Scientist: How does a helical binder grip a surface where greasy patches sit among charged side chains, covering the hydrophobic parts without stranding a charge? The target is a bacterial TolC family protein, possibly just one domain of it.

Target sequence: MSDVVEVQDTNVSNGDYPTGAFAQSLYRNNRKIRQDRADQIIESAQIHYKRECEDIALNIKQLQREQDNMLDLSPTDARSLVLASDFNAKEYTEKDIAIGVKIRNLQIKLDIAQKRYESLFGETLNL

Starting binder, 94 residues: DDDDDEDEELIEEAEEILEEIDEVLEEIPEGQKELYELLAELPKIVNNEEEFEKNLANIKKKKKAIRKLQKKLDKLVKKFFSLAEKLAEEEDDD

The two are predicted to dock like this:
């Protein structure tokens, strides 16, 4: 004969207060522990995906600075560079194009990562 | 029916954005060719300080123009995908 069934059917425990109240307490505590663990996992994932977006955005900015700084010299310094034969127009142009391609690829990658972050966490990133 | 009219307007806007994207994708290589020509001129005029400085200023101006086109391209692509998301949401409206 199972005594477990009687506990389920009463508003008040059948004289077994500690058992009924204890079981409810264990249930609530176990649920809170699982919720807290889930919240920690979600928070850790959110930090990870946010960091990914920030790293891509930083990389884009670094490449943009590198591209802008190419041949960013005074006329005197630029002339010295050309006179020393330390200048190749084809190499500069190819490097500028290559950096531009990298930036464009990262902008697409950032857009994808940012949309994923917003979909997962319902939060818009300001980058 | 009203939803169908909104879809047609969104499709037309998306098509206009694609045309703008195609134009920018043609303009960037043309600008890069002009940048190369300006850079290639520097050794030929190195002993004329006035022409060298003028050409260097033109190079900086052309670089800024290309950067502006690249920024325009990025904005257009983002706008296009925003419209595509709106169209996808209306198709799923079962």
């Amino acid at each position: 004969m199972s005594d477990v069934v009687e506990v389920q059917d009463t508003n008040v425990s059948n004289g077994d207060y500690p058992t009924g109240a204890f079981a409810q307490s264990l249930y609530r505590n176990n649920r809170k522990i699982r919720q807290d663990r889930a919240d920690q996992i979600i928070e850790s994932a959110q930090i990870h995906y946010k960091r990914e977006c920030e790293d891509i955005a930083l990389n884009i900015k670094q490449l943009q600075r590198e591209q802008d700084n190419m041949l960013d010299l005074s006329p005197t310094d630029a002339r010295s560079l050309v006179l020393a034969s330390d200048f190749n127009a084809k190499e500069y142009t190819e490097k500028d194009i290559a950096i531009g391609v990298k930036i464009r690829n990262l902008q697409i990658k950032l857009d994808i990562a940012q949309k994923r972050y917003e979909s997962l966490f319902g939060e818009t990133l300001n980058l | 029916d009203d939803d169908d009219d909104e879809d047609e307007e969104l499709i037309e806007e998306a098509e206009e954005i694609l045309e703008e994207i195609d134009e920018v994708l043609e303009e960037i290589p043309e600008g890069q060719k002009e940048l190369y020509e300006l850079l290639a001129e520097l050794p030929k005029i190195v002993n004329n300080e006035e022409e060298f400085e003028k050409n260097l200023a033109n190079i900086k101006k052309k670089k800024k123009a290309i950067r502006k086109l690249q920024k325009k391209l990025d904005k257009l692509v983002k706008k296009f995908f925003s419209l595509a998301e709106k169209l996808a949401e209306e198709e799923d409206d079962d």

Colleague: Every structure and binding outcome here is predicted, and none is measured. Each round places binder substitutions on the incumbent, the best design so far. At the start, the binder's first helix and the following loop lie against target V82 to I97, while its second helix runs past target P75, Q67, R104 and K115.

Scientist: What does V77G/D92A do?

Colleague: Predicted binding is improved, making this the incumbent. Neither binder position had a steady contact, and afterward G77 only grazes target R104. Elsewhere, binder F81 meets target K115, and binder R67 gains a hydrogen bond to the backbone of target Q64 while easing off target Q67. The helix may settle differently, but neither substitution can be credited alone.

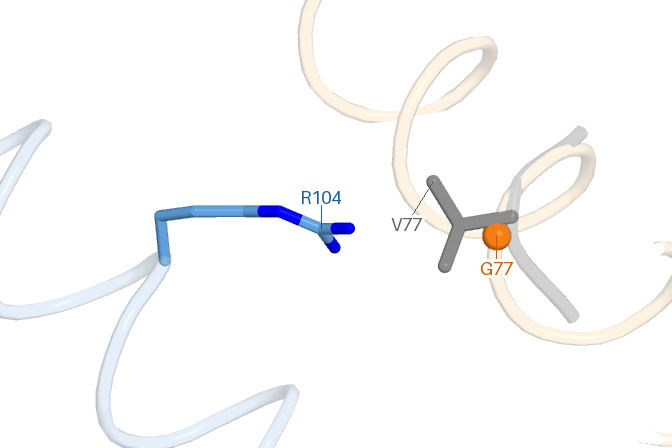
V77G near target R104, with the old side chain gray, the new one orange and target residues blue. The close-ups each come from a single predicted structure, whose polar contacts are dashed; a bond that most other predictions lack is treated as absent in the text.

Scientist: Next is I28F/Q70N/D74T.

Colleague: It scores above the incumbent and replaces it. Binder Q70 only skimmed the target, whereas the shorter N70 hydrogen-bonds to target R104. T74 gives up the aspartate's salt bridge with R104 but hydrogen-bonds to target Q107, and F28 brushes R104. Binder L35 and L39 also gain contact with target T93. Well-placed neutral polar groups may suit this patch, though the three substitutions share the result.

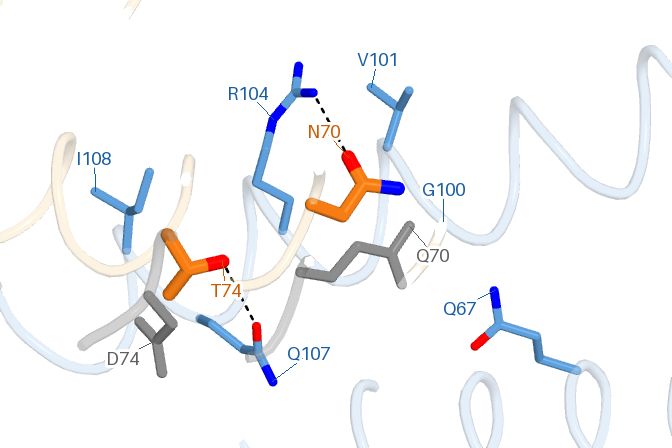
D74T and Q70N with target Q67, R104 and Q107.

Scientist: And L35F/L39V/K71D?

Colleague: Predicted binding is essentially unchanged, so the incumbent stays. F35 extends the leucine's contact with target T93 to D96 and I97. V39 keeps target Y92 and trades T93 for A89, while position 71 remains out of contact. Binder I66 loses target I97, which may offset the ring's wider reach.

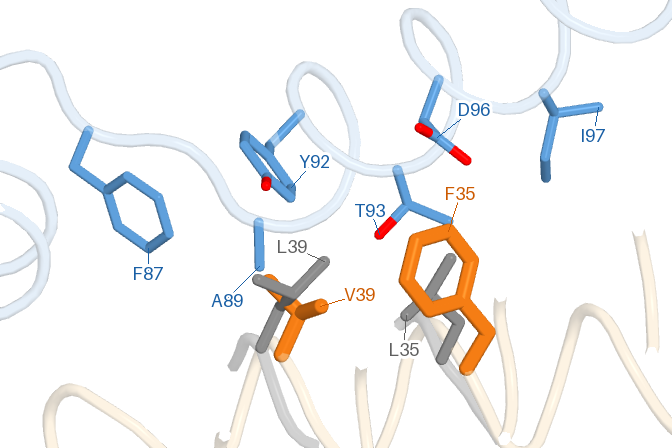
L39V and L35F with target A89, Y92, T93, D96 and I97.

Scientist: How does Y36W/E53Q/L73E fare?

Colleague: The predicted effect is negative. W36 and Q53 keep their predecessors' partners. E73 adds a salt bridge to target R104, but binder N70 loses its hydrogen bond to that arginine, and binder K63 loses its salt bridge with target D96. The glutamate may compete with N70, so a new charge pair need not be a net gain.

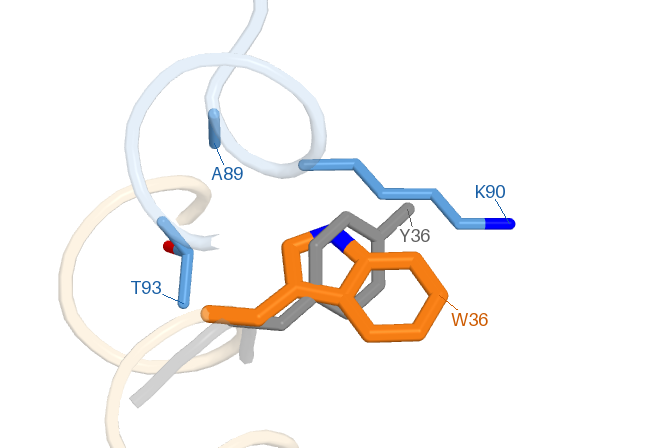
Y36W with target A89, K90 and T93.

Scientist: What about E53S/L56E?

Colleague: Predicted binding is sharply reduced, and the binder shifts position. Binder E53 and L56 both rested against target P75, but neither replacement does, and E56 retains only target A78. Binder K63 also slips off target L71 and D96. Proline and alanine offer a carboxylate no partner, so I suspect the patch needs nonpolar cover, which the short serine cannot supply either.

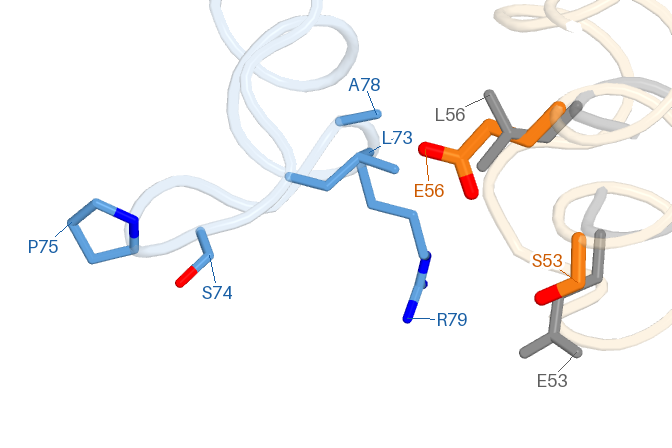
L56E and E53S with target P75, A78 and R79.

Scientist: Then F52Y/E53M/F81Y?

Colleague: It scores level with the incumbent, which stays. Y52 hydrogen-bonds to the backbone of target P75 and R79 but gives up the phenylalanine's contacts with A78 and V82, perhaps an even trade. M53 still meets target P75, and Y81 still covers target I108 and I112. Binder E49 gains a salt bridge with R79, to no evident benefit.

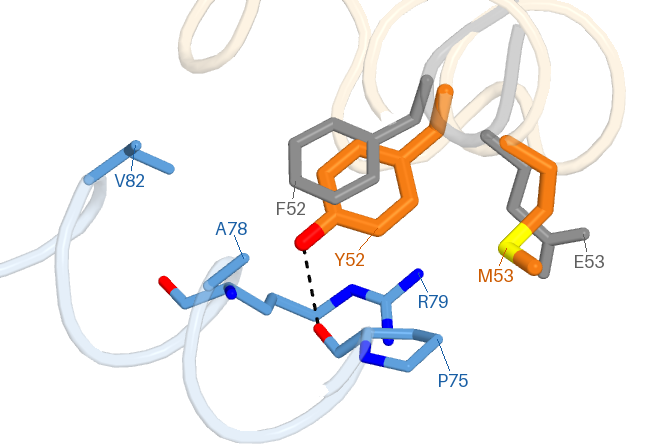
F52Y and E53M with target P75, A78, R79 and V82.

Scientist: What happens with L42Y/P43Y?

Colleague: The pair is predicted to weaken binding greatly, and no reliable bound arrangement emerges. In the incumbent, binder L42 sits against target V82, and P43 against V82 and F87. Two bulky rings may not fit there, but there are no trustworthy new contacts to check that against.

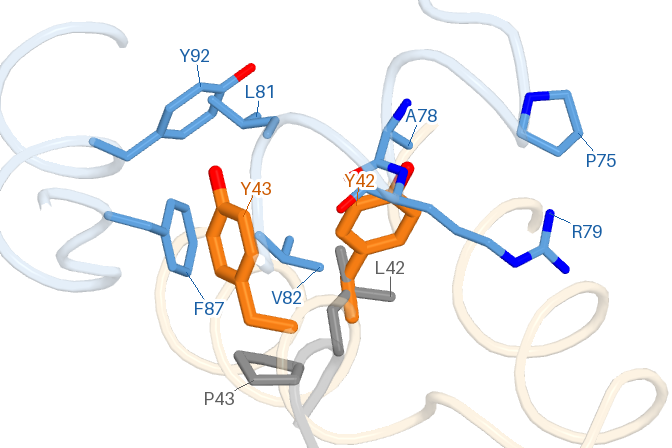
P43Y and L42Y, overlaid on the earlier design's pose, with target V82 and F87.

Scientist: And F52E/K64M?

Colleague: It scores below the incumbent. Binder F52 covered target A78, R79 and V82, while E52 keeps only R79, with a salt bridge. M64 loses the lysine's contact with target L71, and binder E53 leaves target P75. The charge pair probably cannot repay the lost hydrophobic cover, although both substitutions could contribute.

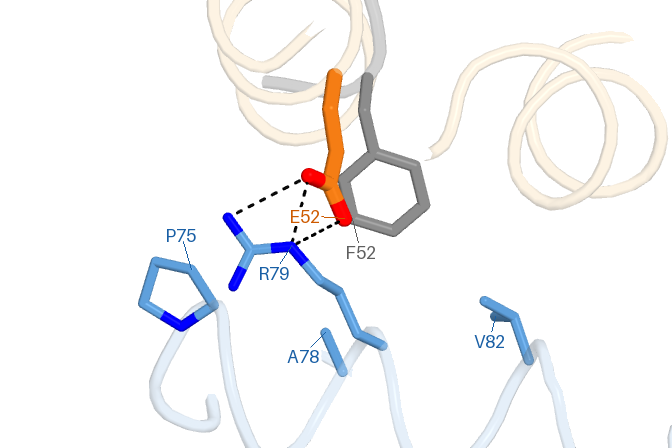
F52E with target A78, R79 and V82.

Scientist: What comes of E53Q/R67E?

Colleague: The predicted effect is neutral, and neither is kept. Q53 stays on target P75. Binder R67 had a hydrogen bond to target Q67 and a salt bridge with target D68, and E67 has neither. Those links may be worth little, as is common for exposed polar contacts, or a gained salt bridge between binder E49 and target R79 may compensate.

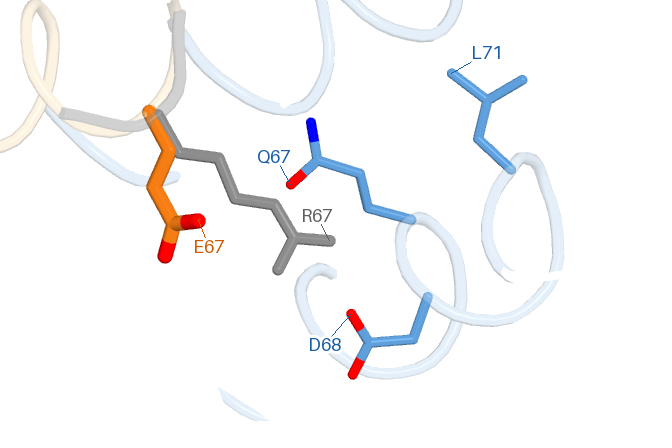
R67E with target Q67, D68 and L71.

Scientist: Now K64R/L73F.

Colleague: Predicted binding is about the same, so the incumbent stands. R64 drops the lysine's contact with target L71, while F73 keeps target R104 and also reaches I108. An aromatic ring can lie along an arginine's side chain, and seems to be tolerated here.

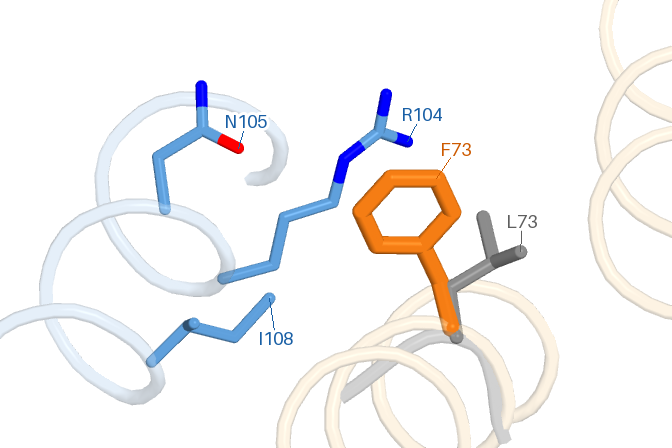
L73F with target R104 and I108.

Scientist: How about P43F/F52M/L73D?

Colleague: This scores far below the incumbent, with no dependable placement on the target. It disturbs binder P43 on target V82 and F87, binder F52 on target A78, R79 and V82, and binder L73 on target R104. A ring at 43 again accompanies a collapse, which suggests crowding without isolating the cause.

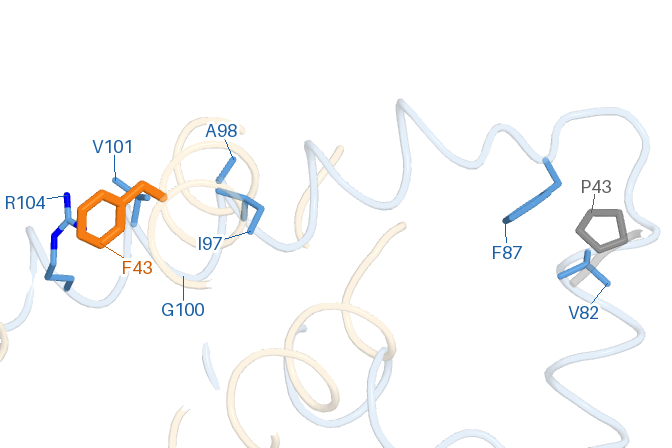
P43F, overlaid on the earlier design's pose, with target V82 and F87.

Scientist: And A40D/E49L?

Colleague: The predicted effect is strongly negative, and the docking becomes uncertain. Binder A40 only grazed target A89, as binder E49 did target R79, so the contacts explain little. Aspartate might be awkward so near A89, or the acid at 49 might matter more than it appears to.

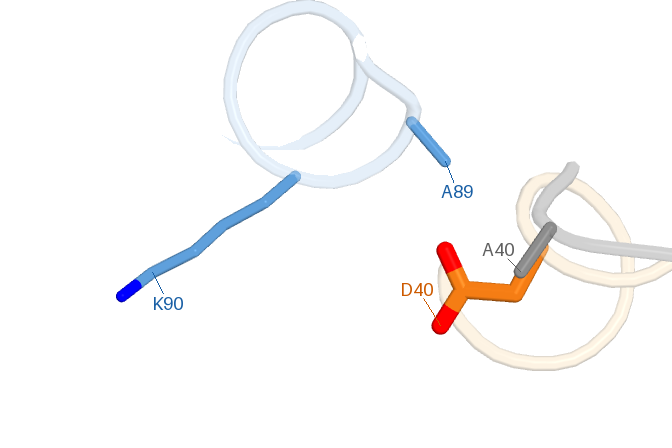
A40D, overlaid on the earlier design's pose, with target A89 and K90.

Scientist: What does N48D/K78I give?

Colleague: Predicted binding is effectively unchanged, and both are dropped. Binder loop position 48 has no lasting contact either way. I78 keeps the lysine's contact with target D111 and adds I108, so this spot seems to accept either a charged or a hydrophobic side chain.

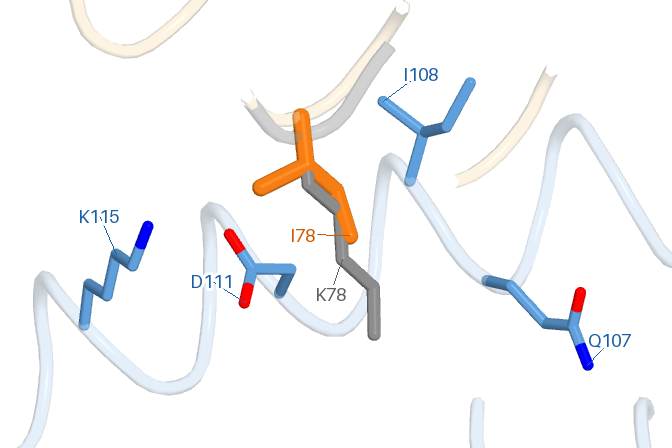
K78I with target I108 and D111.

Scientist: Next, V46I/F81M.

Colleague: It scores alongside the incumbent without displacing it. I46 preserves the valine's backbone hydrogen bond to target R79 and its contact with L83, though it no longer nestles against R79. M81 holds target I112 but loses I108, and binder K63 loses its salt bridge with target D96. These hydrophobic swaps appear tolerable.

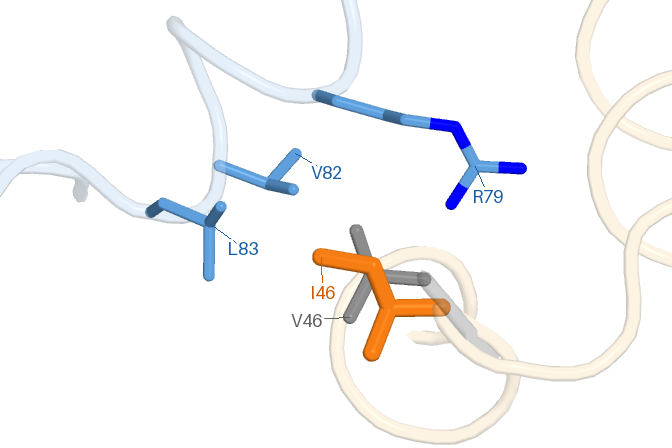
V46I with target R79, V82 and L83.

Scientist: What about P29G/L39V?

Colleague: This is predicted to strengthen binding and becomes the incumbent. V39 again keeps target Y92 and exchanges T93 for A89. Binder position 29 makes no steady contact, but neighboring F28 now lies against target I97 and V101. Binder V46 gains target V82, while binder N70 sits less snugly against target R104. Removing the proline may free the helix to seat F28. L39V brought no gain in different company earlier, which hints at a role for P29G without proving it.

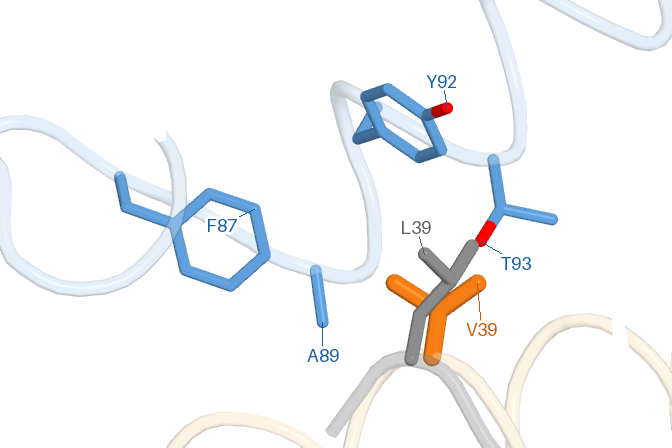
L39V with target A89, Y92 and T93.

Scientist: And E20Q/Q32G/L35F?

Colleague: The predicted effect is negligible, so the incumbent remains. Position 20 stays out of contact. F35 spreads from target T93 onto Y92, D96 and I97, but G32 only skims I97, where the glutamine rested. Binder I66 loses I97, as it did with F35 before, so the ring may simply displace other contacts.

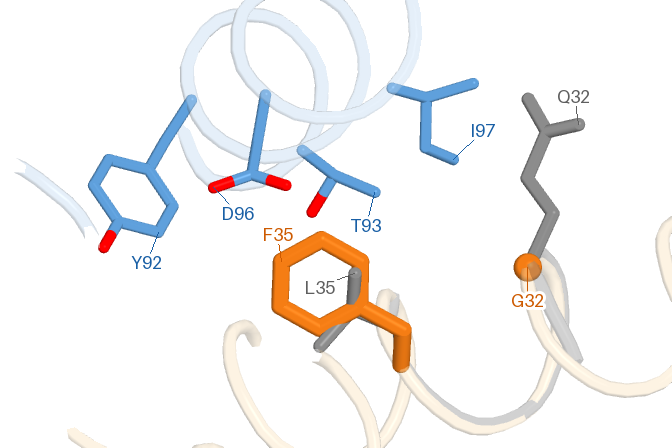
L35F and Q32G with target Y92, T93, D96 and I97.

Scientist: Which design comes out best overall?

Colleague: The one carrying I28F/P29G/L39V/Q70N/D74T/V77G/D92A. It scores far above the start, with a confidently predicted interface.

Final sequence: DDDDDEDEELIEEAEEILEEIDEVLEEFGEGQKELYELVAELPKIVNNEEEFEKNLANIKKKKKAIRKLNKKLTKLGKKFFSLAEKLAEEEADD

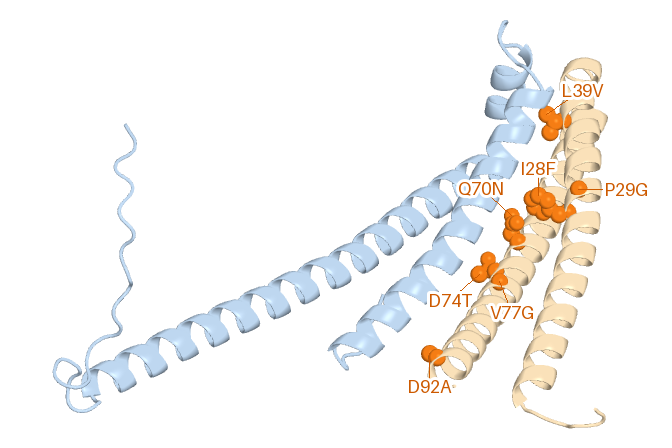
The final complex, with the target pale blue, the binder pale orange and side chains that differ from the start as orange spheres.

Scientist: So what does this target want from a binder?

Colleague: The predictions favor nonpolar cover from target P75 to F87, supplied by binder L42, P43, V46, F52 and L56. Position 52 accepts phenylalanine or tyrosine, and 46 valine or isoleucine. At 53, glutamate, glutamine and methionine all reach target P75. Binder Y36 and V39 cover the area around target A89, F28 covers target I97 and V101, and F81 covers target I108 and I112.

Among polar contacts, the favored design pairs binder N70 with target R104, T74 with target Q107, and K63 with target D96, keeping an uncharged side chain at 73. The predictions argue against acids at 52, 56 or 73, bulky rings at 42 and 43, and the A40D/E49L pair, though each warning comes from combined substitutions. An added salt bridge or a larger ring is not expected to help if it costs contacts that are already well seated.